A site that mixes leucine and isoleucine with acidic side chains and exposed backbone poses a double problem: a binder must cover the nonpolar surface without leaving polar groups buried and unpaired. Here that site is formed mostly by helices and loops of a beta-hydroxyacyl-ACP dehydratase from Actinomycetes, and the binder is a 124-residue nanobody. Nothing was measured experimentally; all structures and binding effects are computational predictions.

Target sequence: MLEYADLTAILPHRHPILQVDRVLEVEPGRRIVATKAVTGTEPCFAGLAEGLPQSAYAYPAALIVESLGQAGAVLWLLSAQAGGETPEGTLVFGAARDFEFLGAAYPGDVLRHEVVVESLKPNSAVMRGETWVGERRIAVVGSMLAVARPDTELAAGPTG

Starting binder: EVQLVESGGGLVKPGGSLRLSCAASGFSISVRPLAWFRQAPGKEREFVSAINFGGKTEYADSVKGRFTISRDNAKNSLYLQMNSLRAEDTAVYYCAAKANIFRRGWGPENFDYWGQGTLVTVSS

Here is the predicted structure of the unmutated complex.
């Protein structure tokens, strides 16, 4: 199990864009199970009107995918370390394919991300992922491409 | 409080062996790069050995084949087995950890947490 402090040692993301809270299981080169709690204090809920129905507080699909992708990034970075190769440059997700949204998550729910490696190369990985809330599968990404790009390709400076 | 505490230093004769331990508290070592450094009197602190998450090791040329670094994540501890000790191995030995995996290099400037050191003296 990896706690949030361990995740800050692995990923460069920080508040409010670090969107993985805990790793329950990791098998480098193979699979990860990670979690993200959805709370009422999420930035995506800021500034909403009063009197909205429960459906207005669904955690946005784009953020579910981002959280799932960060779990994949942890898997990739730990797999590279275990194999003795450390990716250079900035981790970038390229493409996601075969994407399905099957349900929603709300404040009080916990996202459980399950990511498996399909292909692992020194500077790239192809992975498949699912997101669950309890026993309900709420999202599937059939293929995710992650790449490391040299920092010189990103010389436009940091964006927050 | 984040702490690294070395132990196992002492006086040993040339050709002898010694095992250093480093216990971490206040943080987990499980994913962090870890290293041993040493500093002899009047000299700069120098790299001895390092180990990453996956168990890949690095050694200074002066200690290769004689020293073995290891980690025990369950005990939150780092070890250095020192064999075939020589007089030039006499130094204060420091345990160090990086705060994250994206700092590269084994220079002391790339390590964020340090122990207080344990003295190793190799003398007849």
């Amino acid at each position: 199990m990896l706690e949030y402090a361990d995740l800050t040692a692995i990923l460069p993301h920080r508040h409010p864009i670090l969107q993985v809270d805990r790793v329950l299981e990791v098998e480098p080169g193979r699979r990860i199970v990670a979690t993200k709690a959805v709370t009422g204090t999420e930035p995506c809920f800021a500034g909403l009107a009063e009197g909205l129905p429960q459906s207005a507080y669904a955690y946005p699909a784009a953020l579910i995918v981002e959280s799932l992708g960060q779990a994949g990034a942890v898997l990739w970075l730990l797999s590279a370390q275990a194999g003795g190769e450390t990716p250079e440059g900035t981790l970038v997700f390229g493409a996601a394919r075969d994407f399905e949204f099957l349900g929603a998550a709300y404040p009080g729910d916990v996202l459980r991300h399950e990511v498996v490696v399909e292909s692992l190369k020194p500077n790239s990985a192809v992975m498949r992922g699912e997101t669950w809330v309890g026993e309900r599968r709420i999202a599937v990404v059939g293929s995710m491409l992650a790449v490391a790009r040299p920092d010189t390709e990103l010389a436009a400076g940091p964006t927050g | 409080e984040v702490q690294l505490v070395e132990s196992g230093g002492g006086l040993v004769k040339p050709g002898g062996s010694l095992r250093l331990s480093c216990a971490a508290s206040g943080f987990s070592i499980s994913v962090r790069p870890l290293a041993w450094f040493r500093q002899a009197p009047g000299k700069e602190r120098e790299f001895v050995s390092a180990i990453n998450f996956g168990g890949k090791t690095e050694y200074a040329d002066s200690v290769k084949g004689r020293f073995t670094i290891s980690r025990d994540n369950a005990k939150n501890s780092l070890y250095l087995q020192m064999n075939s000790l020589r007089a030039e191995d006499t130094a204060v030995y420091y345990c160090a950890a990086k705060a994250n995996i994206f700092r590269r290099g084994w220079g002391p400037e790339n390590f964020d947490y340090w122990g207080q050191g344990t003295l190793v003296t190799v003398s007849s």

Numbering runs sequentially along each chain, with no antibody scheme. In the starting model, the binder's CDR1 loop meets the target's N-terminal region, CDR2 lies against Pro28 and the stretch from Leu78 to Gly84, and CDR3 reaches from Ala9 across to Glu88. This design is the first running best.

## Phe102Leu

Does predicted binding rise after Phe102Leu? Yes, it rises.

In CDR3, phenylalanine rests against the target's Ile10, Leu11 and Pro12. Leucine keeps Pro12 and trades the others for Leu77. Its neighbours gain too: binder Ile101 reaches target Leu77 and makes a backbone hydrogen bond to Thr86, while binder Arg104 meets target Glu85. The smaller nonpolar side chain may let the whole loop settle more closely. This variant becomes the running best.

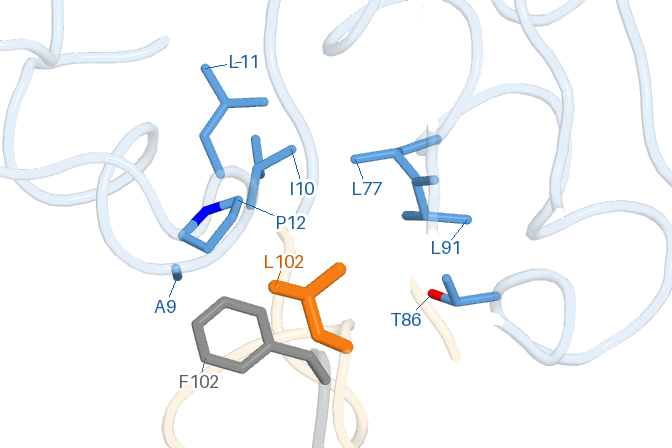
Phe102Leu, with the old side chain in gray, the new one in orange, and target residues including Ile10, Leu11, Pro12 and Leu77 in blue. Dashes in these pictures mark polar contacts in a single prediction; the description keeps to bonds found in a majority of the models.

## Val31Ile

If Val31Ile goes into the binder, is the complex expected to be more or less stable? Much less stable.

Val31, in CDR1, fits against the target's Leu2, Asp6 and Ile10. With isoleucine, the binder cannot be placed reliably, so there are no new contacts to inspect. Both residues are nonpolar and beta-branched, which suggests that the extra carbon simply does not fit. Valine stays.

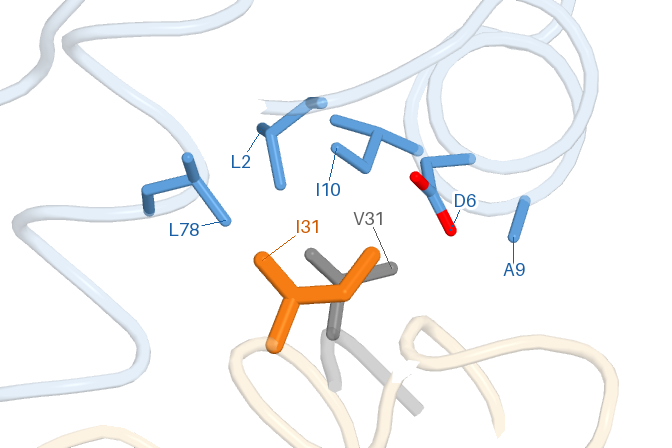
Val31Ile beside target Leu2, Asp6 and Ile10.

## Arg32Ile

A quick check on Arg32Ile: gain, loss or wash? A large predicted loss.

At the start, this CDR1 arginine forms a salt bridge with target Asp6 and a hydrogen bond to the Ala5 backbone, but in the running best it only leans on Ala9. The isoleucine variant has no dependable bound arrangement. The Ala9 contact hardly explains so large a drop; length, flexibility or positive charge may matter. Arginine is retained.

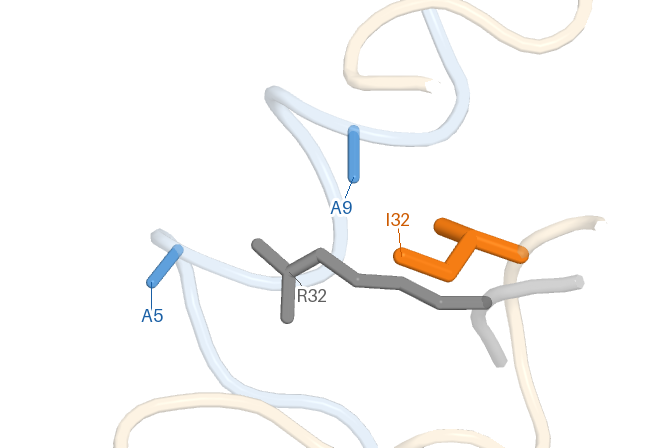
Arg32Ile with target Ala5 and Ala9.

## Val31Ala

Is predicted binding preserved in the Val31Ala variant? No, it is sharply reduced.

Alanine lacks the methyl branches that valine presents to target Leu2, Asp6 and Ile10, and the modelled binder no longer finds a convincing position. A side chain this short probably leaves the nonpolar patch poorly covered. The running best is unchanged.

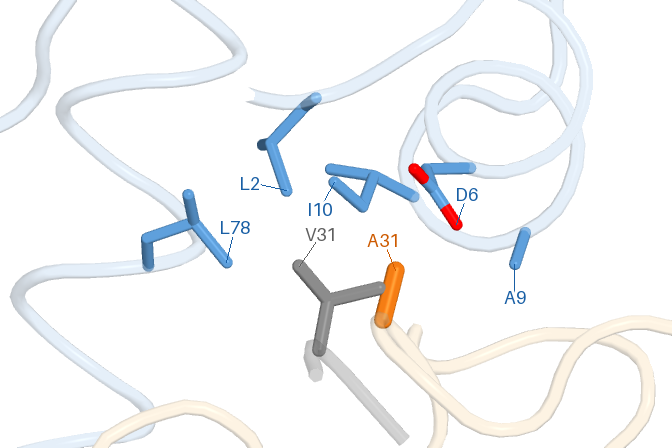
Val31Ala near target Leu2, Asp6 and Ile10.

## Arg104Gly

Does Arg104Gly represent an improvement in predicted binding? No, it is a large regression.

Arg104 in CDR3 lies along the target's Glu85 and Glu88 and hydrogen-bonds to the backbone of Thr86. A long, positive side chain is a natural partner for this acidic loop. Glycine removes it and may also loosen CDR3, though the resulting complex is too uncertain to separate those effects. Arg104 stays.

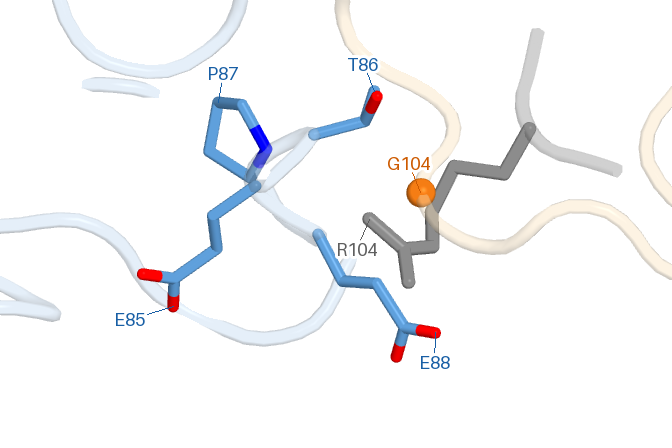
Arg104Gly beside target Glu85, Thr86, Pro87 and Glu88.

## Val31Tyr

Does computed binding rise after Val31Tyr? No, it falls steeply.

Tyrosine brings a large aromatic ring to the spot where compact valine meets target Leu2, Asp6 and Ile10. No trustworthy bound structure emerges, so crowding is a likely explanation but remains an inference. The substitution is dropped.

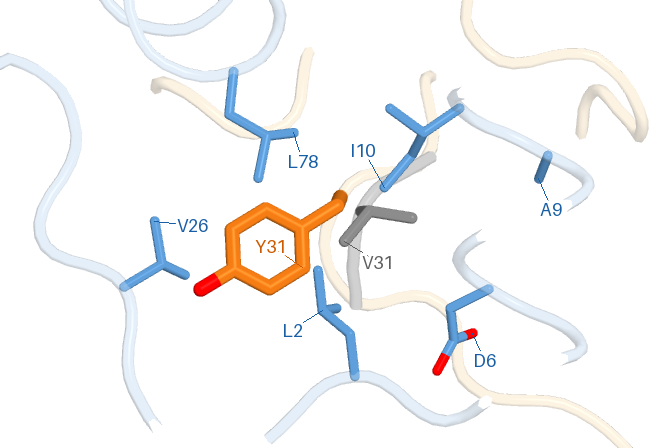
Val31Tyr with target Leu2, Asp6, Ile10, Val26 and Leu78.

## Asn100Thr

With Asn100Thr in the binder, is the modelled complex more or less stable? More stable.

Asparagine at this CDR3 position simply touches target Ala9. Threonine keeps that contact and adds a hydrogen bond to the Ala9 backbone. Its hydroxyl sits on a short, branched side chain with little freedom to move, which plausibly makes the bond cheap to form. Thr100 joins Leu102 in the running best.

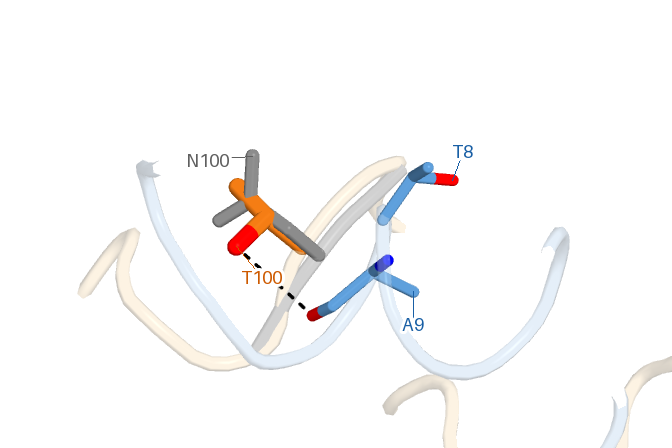
Asn100Thr next to target Thr8 and Ala9.

## Ile101Leu

Is Ile101Leu a gain, a loss or a wash? A predicted loss.

Ile101 in CDR3 bridges the site: its backbone hydrogen-bonds to target Ala9 and Thr86, while its side chain nestles against Ile10, Leu77 and Gln81. Leucine preserves all of this except the Leu77 contact. Because the two residues are isomers, the cost appears to come from shape, specifically where the side chain branches. Isoleucine is kept.

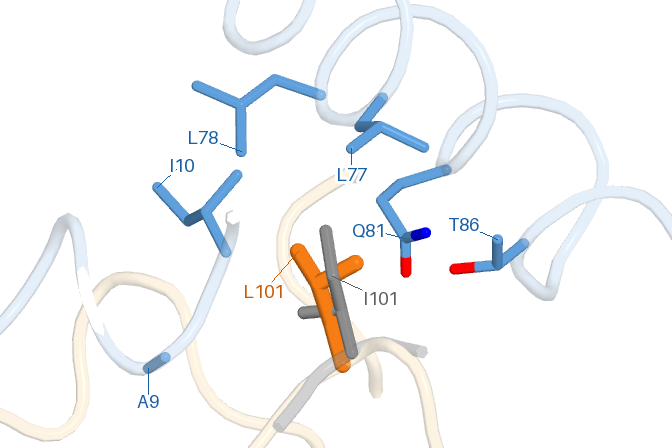
Ile101Leu among target Ala9, Ile10, Leu77, Gln81 and Thr86.

## Phe53Tyr

Is binding preserved in the Phe53Tyr variant? It is predicted to be preserved and improved.

Either ring at this CDR2 position lies against the target's Pro28, Leu78 and Gln81, so the contacts do not explain the gain. Tyrosine keeps the flat aromatic face, and its hydroxyl might suit a partly exposed edge. Tyr53 is carried forward with Thr100 and Leu102.

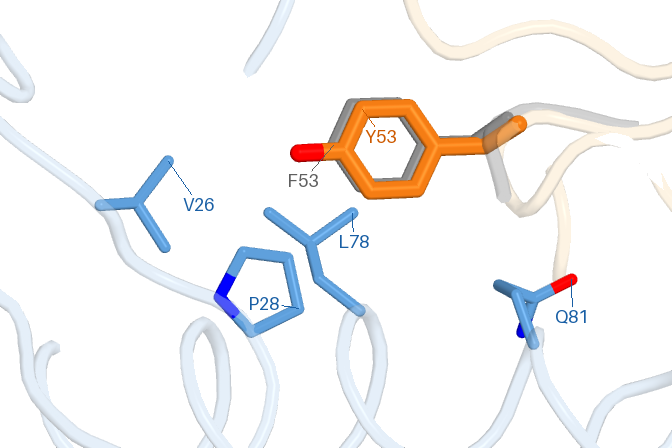
Phe53Tyr with target Val26, Pro28, Leu78 and Gln81.

## Ile101Thr

Does the Ile101Thr variant improve on the running best? No, it is a large computed regression.

Threonine keeps the backbone pairing with target Ala9, adds another hydrogen bond to that backbone, and still touches Gln81. However, it gives up Ile10, Leu77 and the bond to Thr86. Elsewhere, binder Thr100 loses its packing against target Ala9, and binder Trp106 leaves target Glu85. An added polar bond apparently cannot repay the lost nonpolar fit, and Ile101 remains.

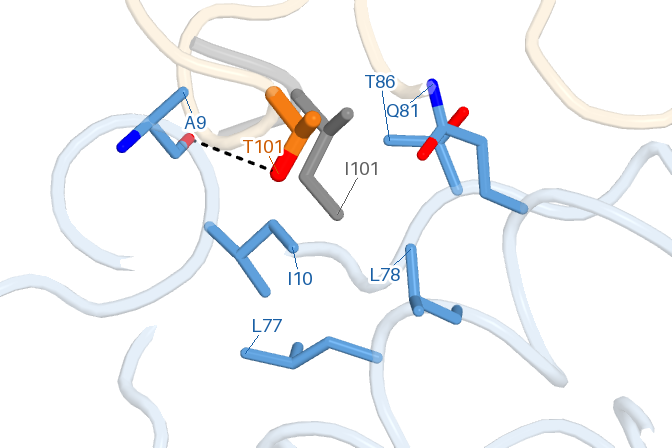
Ile101Thr among target Ala9, Ile10, Leu77, Gln81 and Thr86.

## Val31Ser

Is binding expected to rise after Val31Ser? No, it is expected to fall a long way.

Serine touches target Asp6 and hydrogen-bonds to it, but loses valine's contacts with Leu2 and Ile10. Binder Tyr53 also parts from target Pro28. Taken with the alanine, isoleucine and tyrosine variants, this suggests that the position needs nonpolar bulk of very nearly valine's size. The running best keeps Val31.

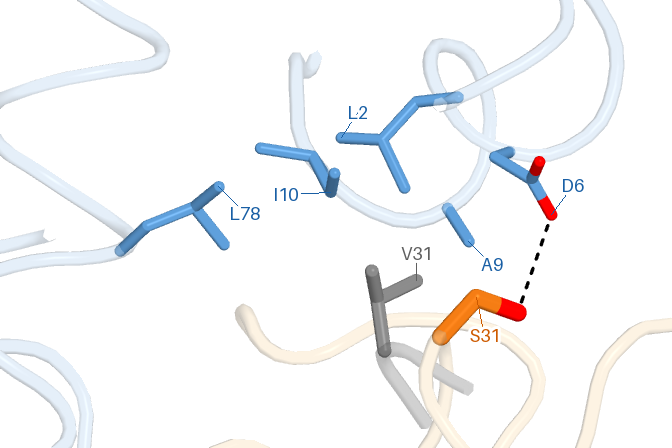
Val31Ser facing target Leu2, Asp6 and Ile10.

## Arg32Lys

If the binder takes Arg32Lys, is the predicted complex more or less stable? About equally stable.

Lysine rests on target Ala9 as arginine does. A salt bridge also appears between binder Lys98 and target Glu85, without a clear net benefit. Since lysine is tolerated and isoleucine is not, a long, flexible, positive side chain seems to be what counts. The running best continues with arginine.

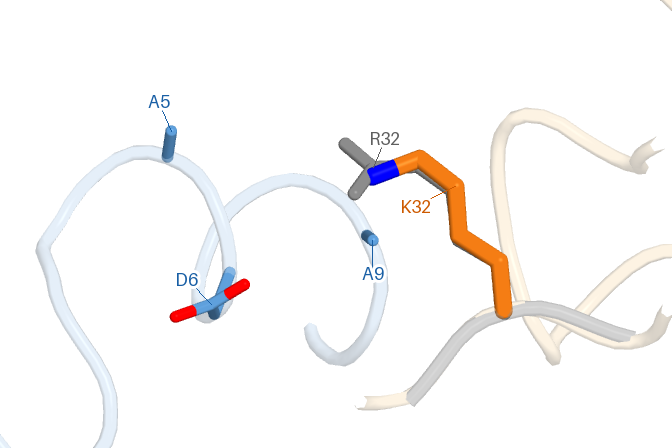
Arg32Lys near target Ala5, Asp6 and Ala9.

## Asn52Asp

A quick check on Asn52Asp: gain, loss or wash? A heavy predicted loss.

Asn52 in CDR2 hydrogen-bonds to the target backbone at Gln81 and Gly84, where a helix ends. Aspartate has nearly the same shape, yet leaves the binder's placement unresolved. It cannot donate hydrogen bonds to backbone carbonyls, and its negative charge is probably unwelcome beside them and the nearby Glu85. Asparagine stays.

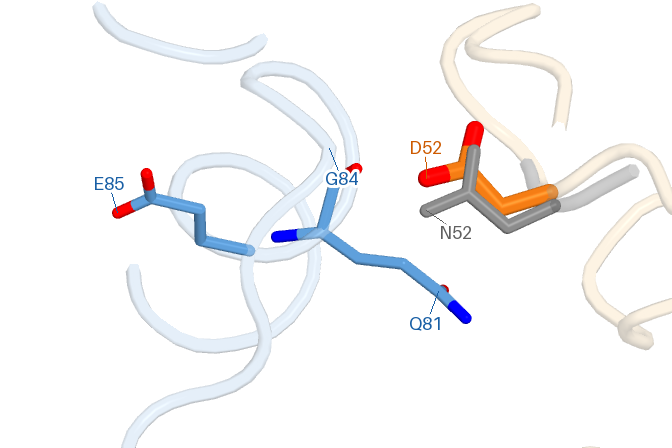
Asn52Asp beside target Gln81, Gly84 and Glu85.

## Gly105Asp

Is modelled binding preserved in the Gly105Asp variant? No, it is greatly reduced.

The backbone of Gly105, in CDR3, hydrogen-bonds to target Glu85. With aspartate, no credible complex is obtained. Repulsion between the carboxylates is one plausible cause; another is that the loop needs a conformation or close approach that glycine allows. Glycine is retained.

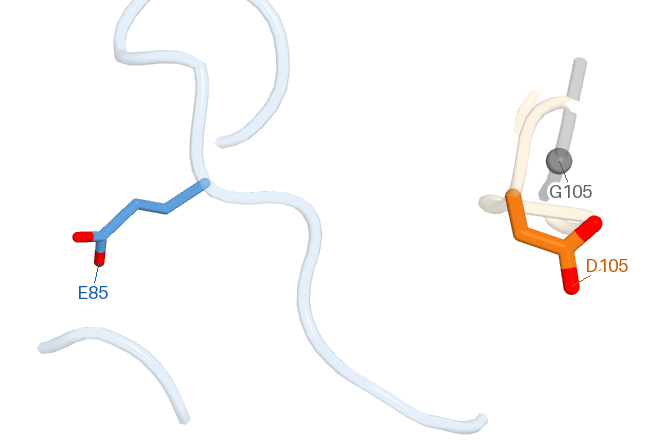
Gly105Asp with target Glu85.

## Ile101Tyr

Does Ile101Tyr represent an improvement in predicted binding? No, it is a severe regression.

Isoleucine fits among target Ile10, Leu77 and Gln81, whereas the tyrosine variant has no well-defined binding position. The ring is probably too large for that space and may pull the binder's backbone away from target Ala9 and Thr86. The running best stands.

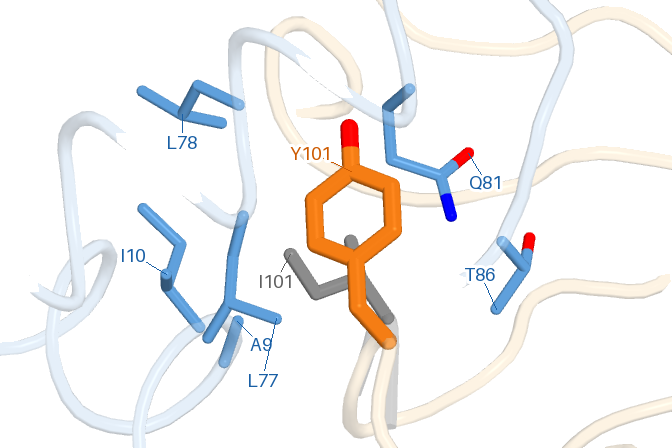
Ile101Tyr among target Ala9, Ile10, Leu77, Gln81 and Thr86.

## What the predictions favor

The best design overall is Phe53Tyr/Asn100Thr/Phe102Leu. It is predicted to bind far better than the starting design, although confidence in its modelled interface is only moderate.

Final binder: EVQLVESGGGLVKPGGSLRLSCAASGFSISVRPLAWFRQAPGKEREFVSAINYGGKTEYADSVKGRFTISRDNAKNSLYLQMNSLRAEDTAVYYCAAKATILRRGWGPENFDYWGQGTLVTVSS

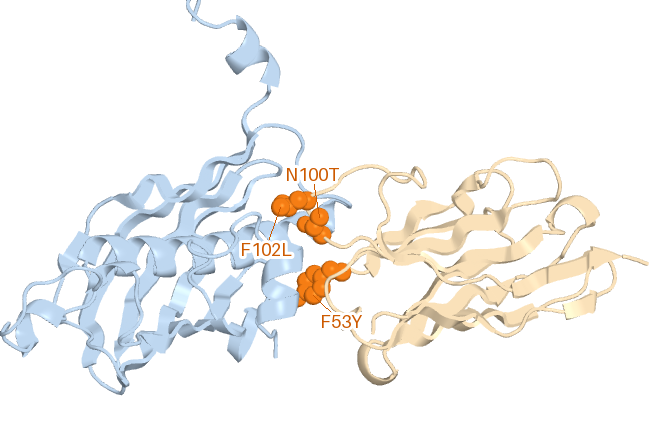
The whole final complex, with the target in pale blue, the binder in pale orange, and the Phe53Tyr/Asn100Thr/Phe102Leu side chains as orange spheres.

The predictions favor closely fitted aliphatic side chains around the target's Ile10 and Leu77: valine at binder position 31, isoleucine at 101, and leucine over phenylalanine at 102. At binder position 53, tyrosine is the preferred ring over target Pro28 and Leu78.

Around that core, they favor hydrogen-bond donors that reach the target's backbone, supplied by binder Asn52, Thr100 and Arg104. Arg104 also forms a salt bridge with target Glu85 in the final model. Binder position 32 accepts arginine or lysine, and position 105 fares better as glycine than as aspartate.

They argue against changing size or branching at binder positions 31 and 101, trading nonpolar contact there for a hydrogen bond, removing the long positive side chains at 32 and 104, and placing aspartate near the target's acidic loop.